# Interface mutations in a minibinder against a Wohlfahrtiimonas transcriptional regulator

The target was a helix-turn-helix transcriptional regulator from Wohlfahrtiimonas, possibly represented here by a single domain.

Target sequence: MNTVTTTTTTVVEETVTRLDPLLTVQDLAEIFKMSEEHVKQRIVTQSDFPKPIRLTKNGYPRYKASEVQAFIDSRKEDPYGIN

The site consisted mostly of loops. One stretch ran from target E14 to T24 and mixed hydrophobic with charged side chains, while another included target L55, T56, Y60 and R62. Target helices contributed E13, Q26, D27 and E36.

Starting binder sequence: SEQAKEELVGDVKQRLDSEMRHATGSINKALAAGGDDAAAKIEDVYNDAKDVAEALFKLVQPQVKSSAKVDGLLKSVVDDFLKKLLALKEKALS

This is the structural model for those sequences.
């Protein structure tokens, strides 16, 4: 179903907080069309890449999808060329 | 609202489906690589995914427990994941 998004902010119940999905390195590899090794070595190590979330001391890293999207957006070429 | 609670449980299901794919892929890699530490890696993958599911349950249940229907749905989603996850580990270690 194609829904035209009306940005009318309705005051709807705010008692339920939707989850921000967490992405694994495997998910990032699929999103970026790269190997997991490339993601581990060259992408998540960048200083402006979101910090990982670990739910246990030795847990595998996860990344908030919204923060990864912000990283992607920050790398979008600006058509106005502002430096 | 009942719909918002159902959507939140849908978020949990989507996340657990992603966690199952991650666990499956990680266990398959540990098996293919072999070595003396394969069993330890498999156990680490299992414990990590289990901890995620338990953390999601603790985070989400207070938001939906007022609806017996949605609370039951959440428990079912988490229990199904944990059963599949345990089966995955047991098969890998057999």
């Amino acid at each position: 179903m194609n829904t035209v998004t009306t940005t009318t902010t309705t005051v709807v119940e705010e008692t339920v907080t939707r989850l921000d999905p967490l992405l694994t390195v495997q998910d990032l590899a699929e999103i970026f069309k790269m190997s997991e090794e490339h993601v581990k070595q060259r992408i998540v190590t960048q200083s402006d890449f979101p910090k990982p979330i670990r739910l246990t001391k030795n847990g595998y890293p996860r990344y908030k999808a919204s923060e990864v999207q912000a990283f992607i957006d920050s790398r979008k070429e600006d058509p106005y060329g502002i430096n | 609202s009942e719909q918002a609670k159902e959507e939140l449980v849908g978020d949990v299901k989507q996340r657990l489906d992603s966690e199952m794919r991650h666990a499956t892929g990680s266990i398959n890699k540990a098996l293919a690589a072999g070595g003396d530490d394969a069993a330890a890696k498999i156990e680490d993958v299992y414990n990590d995914a289990k901890d995620v599911a338990e953390a999601l349950f603790k985070l989400v249940q207070p938001q939906v427990k007022s609806s017996a229907k949605v609370d039951g749905l959440l428990k079912s989603v988490v229990d199904d994941f944990l059963k599949k996850l345990l089966a995955l580990k047991e098969k890998a270690l057999s």

This 94-residue minibinder faced the site with its first and second helices. A script chose the mutations, and each mutant was made from the running best and compared with it. Binding was never measured, and all structures and effects described here are computational predictions.

## D11→V

The predicted effect of D11→V was negative. In helix 1 of the binder, D11 had lain against target R18 and L19, forming a salt bridge with the former and a hydrogen bond to the backbone of the latter. Valine can make neither polar interaction, which may explain why the mutant could not be placed reliably on the target.

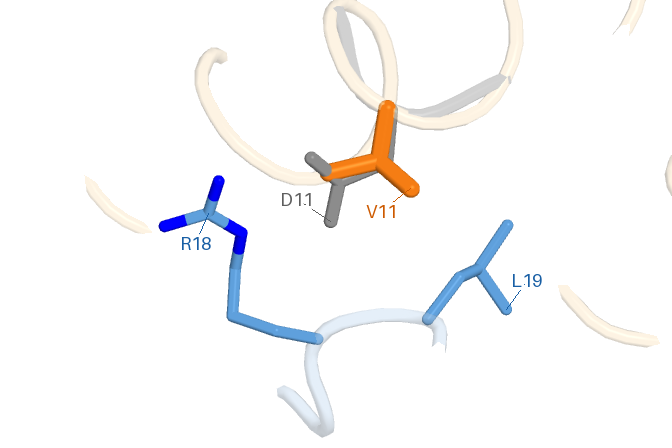
D11→V overlaid on the earlier pose, with the old side chain in gray, the new one in orange and target R18 and L19 in blue. Each close-up shows one of several predicted models, with close polar atoms joined by dashes; the text counts only contacts that most of the models share.

## D11→A and A55→S

Together, D11→A and A55→S were expected to reduce affinity. Alanine again removed the carboxylate facing target R18, while serine added a hydroxyl at a helix 2 position that had only grazed target L55. No dependable complex emerged. Loss of the aspartate was a plausible cause, although the two effects were not separated.

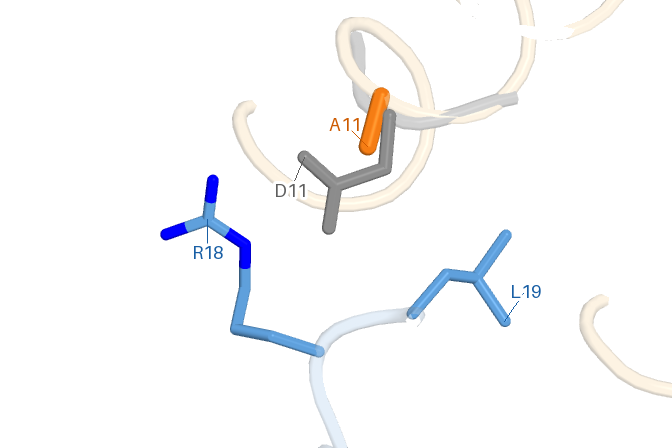
D11→A superimposed on the earlier pose, beside target R18 and L19.

## E19→K and D51→S

The pair E19→K and D51→S was predicted to weaken binding. Binder E19, in helix 1, had formed a salt bridge with target R62, and binder D51, in helix 2, had rested against target T56. The mutant's placement was uncertain, but lysine would bring a positive charge toward the arginine, and serine would offer the threonine less surface.

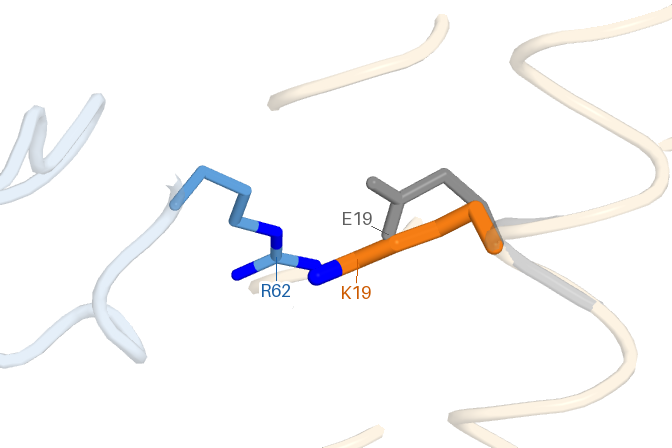
E19→K laid onto the earlier pose, with target R62.

## E7→I and H22→D

Combining E7→I with H22→D was predicted to be harmful. Both lay in helix 1, where E7 had paired with target R18 and H22 had nestled against target T24, Q26 and Y60. The new contacts could not be established. Isoleucine cannot keep a salt bridge and aspartate lacks the flat ring of histidine, so either could have been responsible.

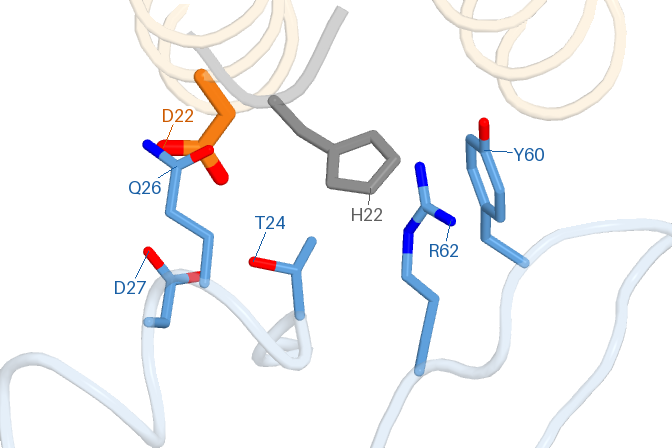
H22→D among target T24, Q26, D27, Y60 and R62.

## K5→L and S18→D

K5→L with S18→D had a negative predicted effect, and the starting design remained the running best. These helix 1 residues had been peripheral, K5 just reaching target V16 and S18 just reaching target D27. Repulsion between the new aspartate and target D27 was conceivable, but there was no trustworthy arrangement of the complex to support that inference.

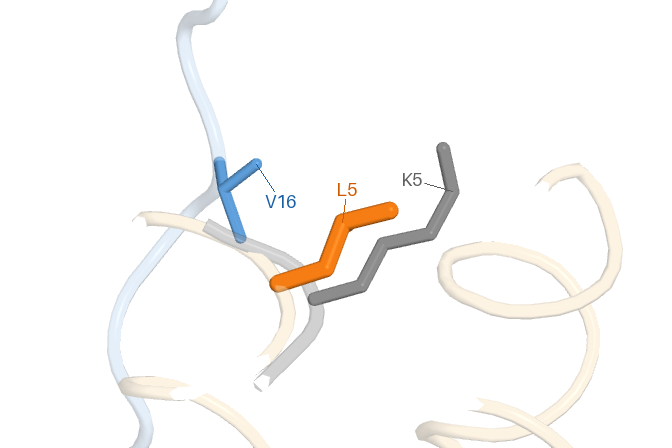
K5→L next to target V16.

## R15→I and E19→A

The mutant carrying R15→I and E19→A was predicted to strengthen binding and became the running best. In helix 1, R15 had touched target L22 while holding its positive charge close to target R62. Isoleucine removed that charge and packed against both target L19 and L22. Binder A19 gave up the salt bridge to target R62, and binder Q14 gained contact with target P21.

Better hydrophobic packing and relief of repulsion probably outweighed the lost ion pair, though neither mutation was tested alone.

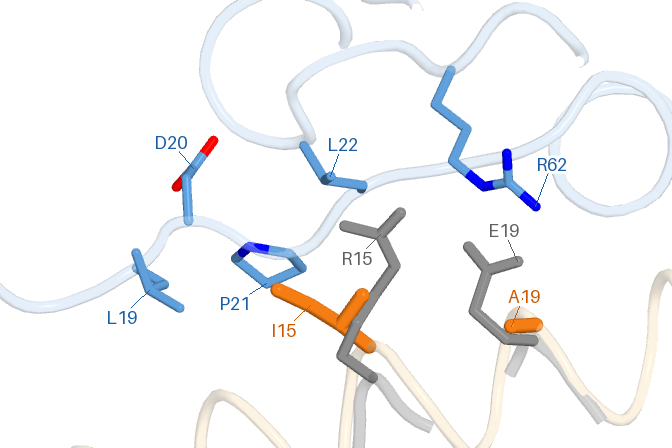
R15→I and E19→A with target L19, D20, P21, L22 and R62.

## D11→M

D11→M was expected to reduce affinity greatly. The aspartate had retained its salt bridge to target R18 and its hydrogen bond to the backbone of target L19, and with methionine the binder had no well-defined position. As with valine, a nonpolar side chain appeared unable to compensate for these interactions.

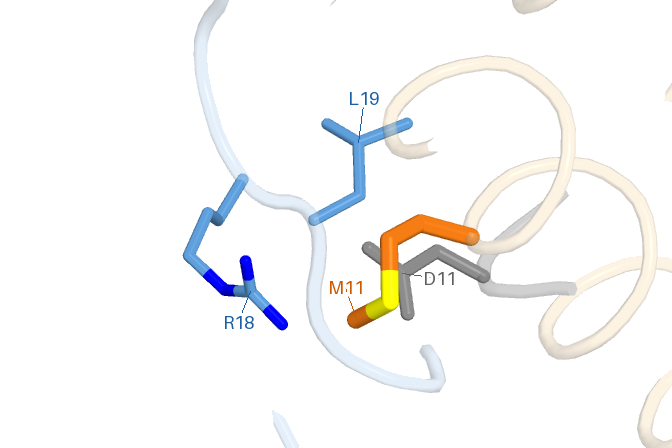
D11→M facing target R18 and L19.

## S26→R

S26→R was predicted to be helpful and was carried forward. The serine, in helix 1, had made a hydrogen bond to target Q26, whereas the arginine found no consistent partner. Binder D48 also lost its packing and backbone hydrogen bond with target Y60 and its salt bridge with target R62. The contacts therefore did not explain the improvement.

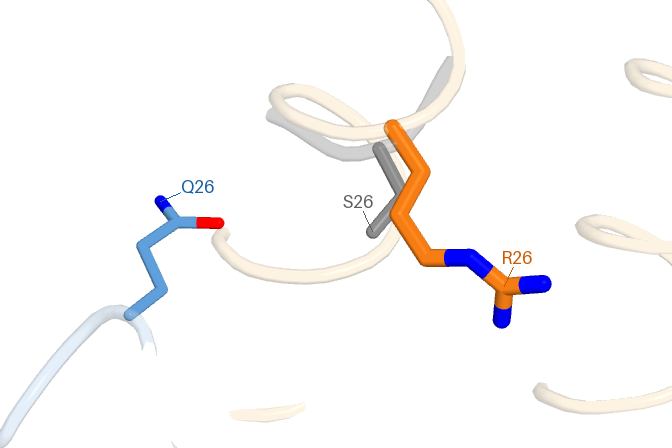
S26→R near target Q26.

## L8→Q and H22→I

A strongly negative effect was predicted for L8→Q with H22→I. Binder L8, in helix 1, had sat against target V16 and L19, and binder H22 against target T24 and Y60. The mutant could not be positioned with confidence. A polar amide may have suited the hydrophobic patch poorly, and branched isoleucine may have been a poor substitute for a ring beside the tyrosine.

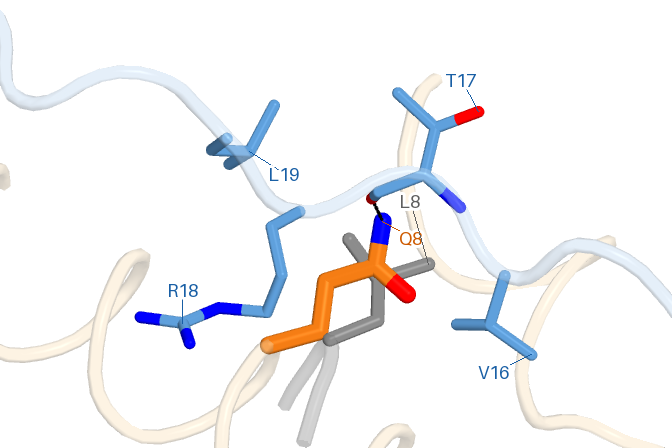
L8→Q alongside target V16, T17, R18 and L19.

## H22→M and R26→M

Introducing H22→M and R26→M was predicted to weaken binding markedly. The first removed the ring lying against target T24 and Y60, and the second removed an arginine that had been favored despite lacking a stable contact. The binding geometry was unresolved, and either loss could have mattered.

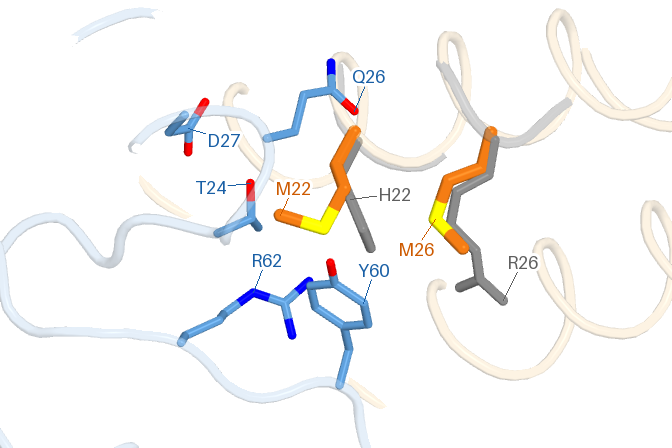
H22→M and R26→M overlaid on the earlier pose, with target T24, Q26, D27, Y60 and R62.

## E7→G

On its own, E7→G was predicted to be very harmful. The glutamate had packed against target R18 and formed a salt bridge with it, while glycine made no lasting contact. The binder shifted, separating its Q14 from target P21 and its L56 from target L55. The ion pair may thus have helped hold the binder in register, although glycine could also have loosened helix 1.

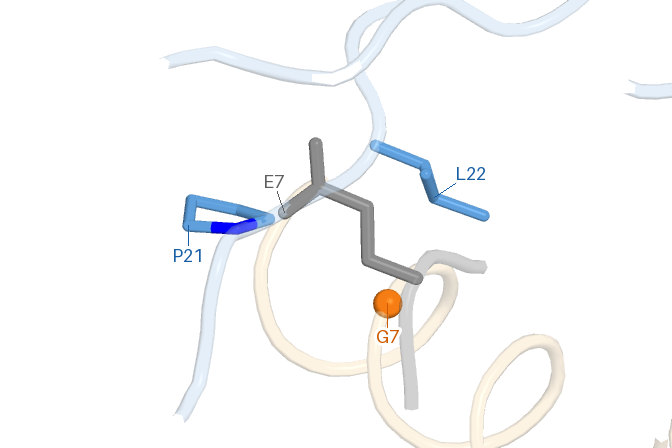
E7→G with the old binder laid onto the new pose, showing target P21 and L22.

## V52→F

V52→F was expected to enhance affinity greatly, and this mutant became the running best. From helix 2, valine had only brushed target L55, T56 and R62. Phenylalanine packed against target L22, L55 and R62, reaching both loop stretches of the site. Binder D48 recovered its hydrogen bond to the backbone of target Y60, and binder A55 settled against target L55.

The larger ring probably filled space that valine had left open between the two leucines and the long arginine side chain, seating helix 2 more closely.

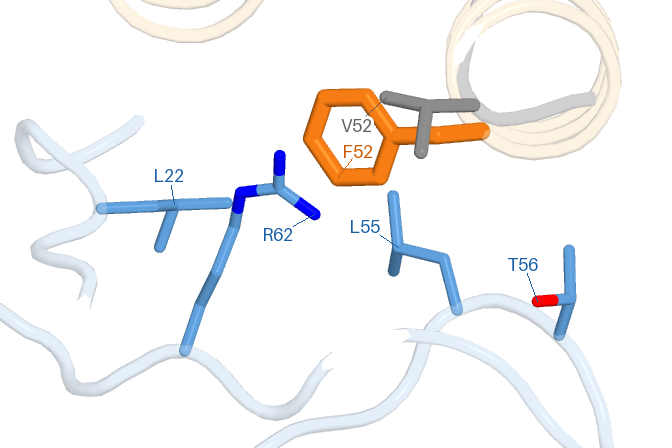
V52→F among target L22, L55, T56 and R62.

## S1→Y

The predicted effect of S1→Y was strongly negative. The serine, in the binder's N-terminal loop, had made only glancing contact with target E13 and E14, yet the mutant gave no reliable complex. Such marginal contacts did not account for so large an effect.

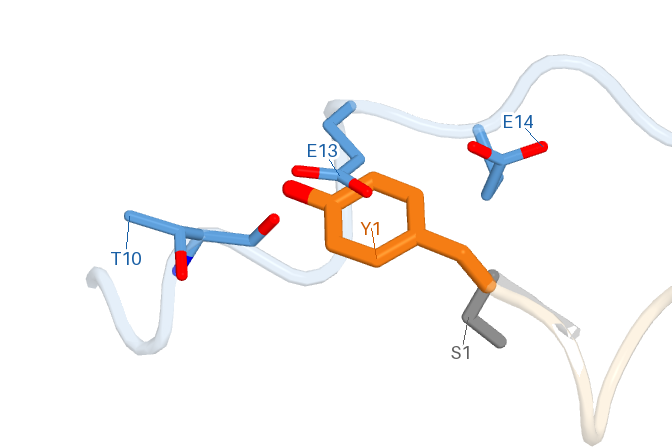
S1→Y superimposed on the earlier pose, near target T10, E13 and E14.

## A4→Y and F52→D

A4→Y together with F52→D was predicted to weaken binding. In helix 1, tyrosine lay against target V16, as alanine had. Binder D52 kept contact with target L55 and formed a hydrogen bond to target T56 and a salt bridge with target R62, but no longer reached target L22.

Elsewhere, binder R21 gained a backbone hydrogen bond with target Q26 and a salt bridge with target D27, while binder D48 lost its bond to target Y60 and binder L56 left target L55. The added polar interactions apparently did not repay the lost packing, although a cost from the tyrosine could not be excluded.

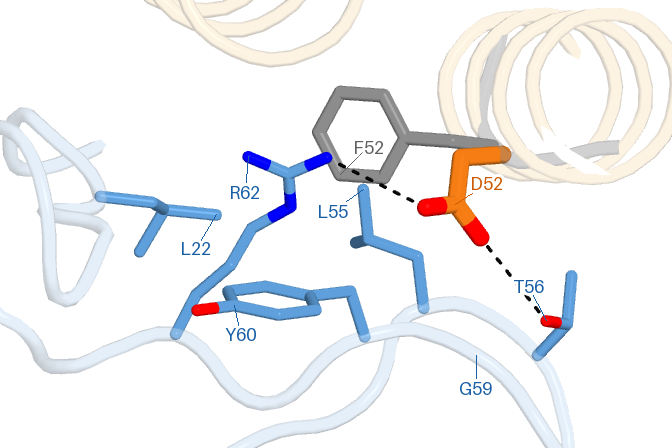
F52→D with target L22, L55, T56, G59, Y60 and R62.

## R26→M and D51→P

Affinity was expected to be sharply reduced by R26→M and D51→P. Binder R26 had held no persistent contact and D51 had only skimmed target T56, so little direct interaction was at stake. Proline may have distorted helix 2 immediately before binder F52, but the mutant's placement was uncertain and the arginine had been removed as well.

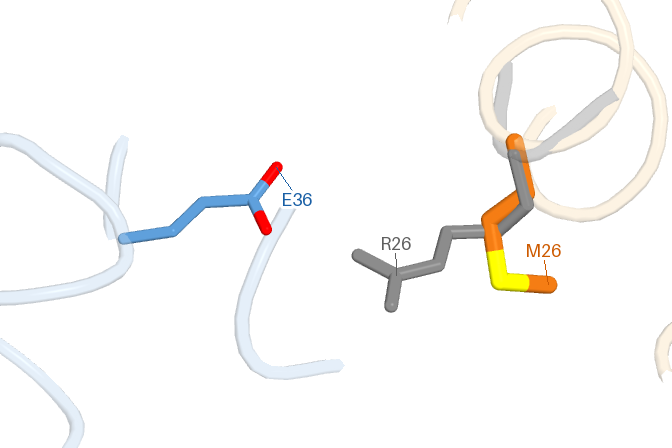
R26→M laid onto the earlier pose, with target E36.

## S1→T and V60→M

The combination of S1→T and V60→M was predicted to be harmful. Both turned marginal contacts into closer ones, the terminal threonine against target E14 and the helix 2 methionine against target L19. This added packing left the decline unexplained and showed that more contact need not make a better design.

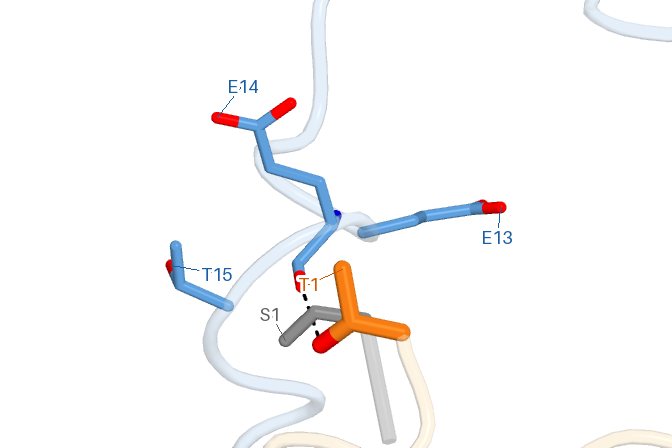
S1→T beside target E13, E14 and T15.

## S1→V and D11→E

For S1→V with D11→E, the predicted effect was strongly negative. Glutamate preserved the charge facing target R18, but its extra methylene may have displaced the carboxylate from the backbone of target L19. No credible pose was available to check this, and the valine could also have contributed, given the earlier sensitivity of binder position 1.

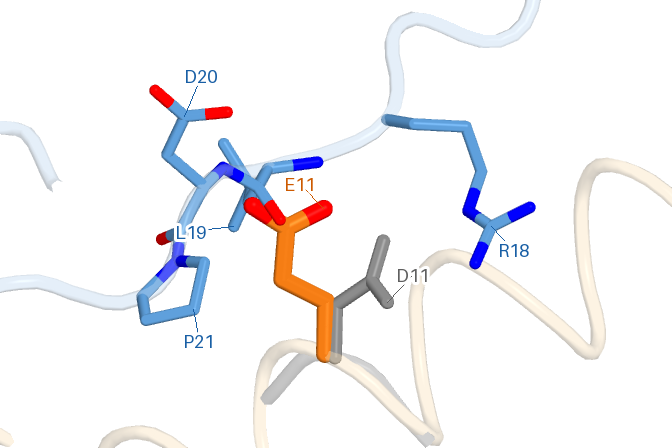
D11→E overlaid on the earlier pose, with target R18, L19, D20 and P21.

## A4→R

A4→R was predicted to be harmless, but offered no clear gain and was not retained. Arginine rested against target V16 just as alanine had, and formed no salt bridge with target E13. This position seemed to accommodate a long side chain without profiting from it.

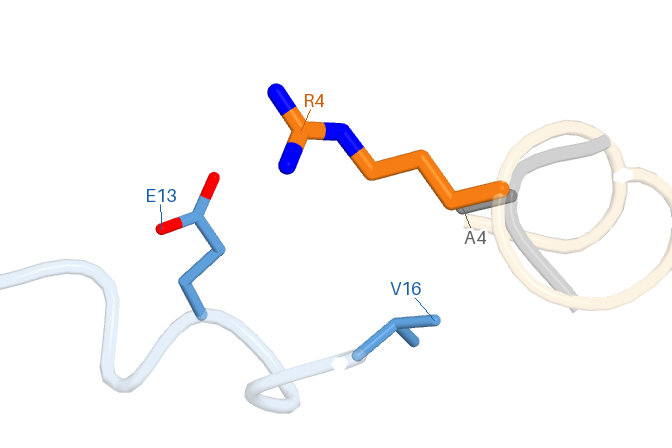
A4→R near target E13 and V16.

## The final design: R15→I, E19→A, S26→R and V52→F

The best design overall carried these four mutations and was predicted to bind far more strongly than the starting design, with a confidently modelled interface.

Final binder sequence: SEQAKEELVGDVKQILDSAMRHATGRINKALAAGGDDAAAKIEDVYNDAKDFAEALFKLVQPQVKSSAKVDGLLKSVVDDFLKKLLALKEKALS

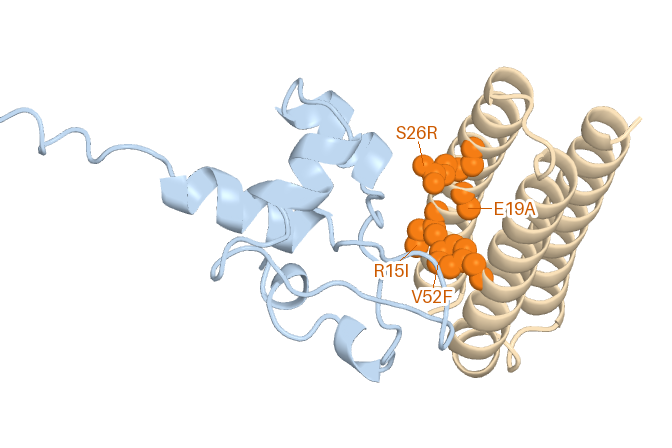
The whole final complex, with the target in pale blue, the binder in pale orange and the side chains that differ from the start as orange spheres.

The predictions favored a binder that covered the target's hydrophobic loop residues. Binder A4 and L8 met target V16, binder L8 and I15 met target L19, and binder I15 and F52 met target L22. Binder F52, A55 and L56 gathered around target L55. The clearest single gain came from a large aromatic side chain at position 52. A hydrophobic residue at 15, introduced with alanine at 19, was preferred to the original charged pair, and arginine was preferred to serine at 26 for reasons the contacts did not reveal.

Around this packing, the predictions favored acidic side chains facing target R18: glutamate at binder position 7 and aspartate at 11, where it also bonded to the backbone of target L19. Binder H22 lay against target T24 and Y60, and every mutant replacing it fared worse, though always with a second mutation. Salt bridges from binder K5 and K29 to target E14 and E36, and hydrogen bonds from binder D48 and Q63 to the backbone of target Y60 and T17, completed the interface without being tested individually.

The predictions disfavored nonpolar residues at binder position 11, glycine at 7 and tyrosine at 1. On the weaker evidence of paired mutations, they also argued against polar residues at 8 or 52, positive charge at 15 or 19 near target R62, and proline within helix 2.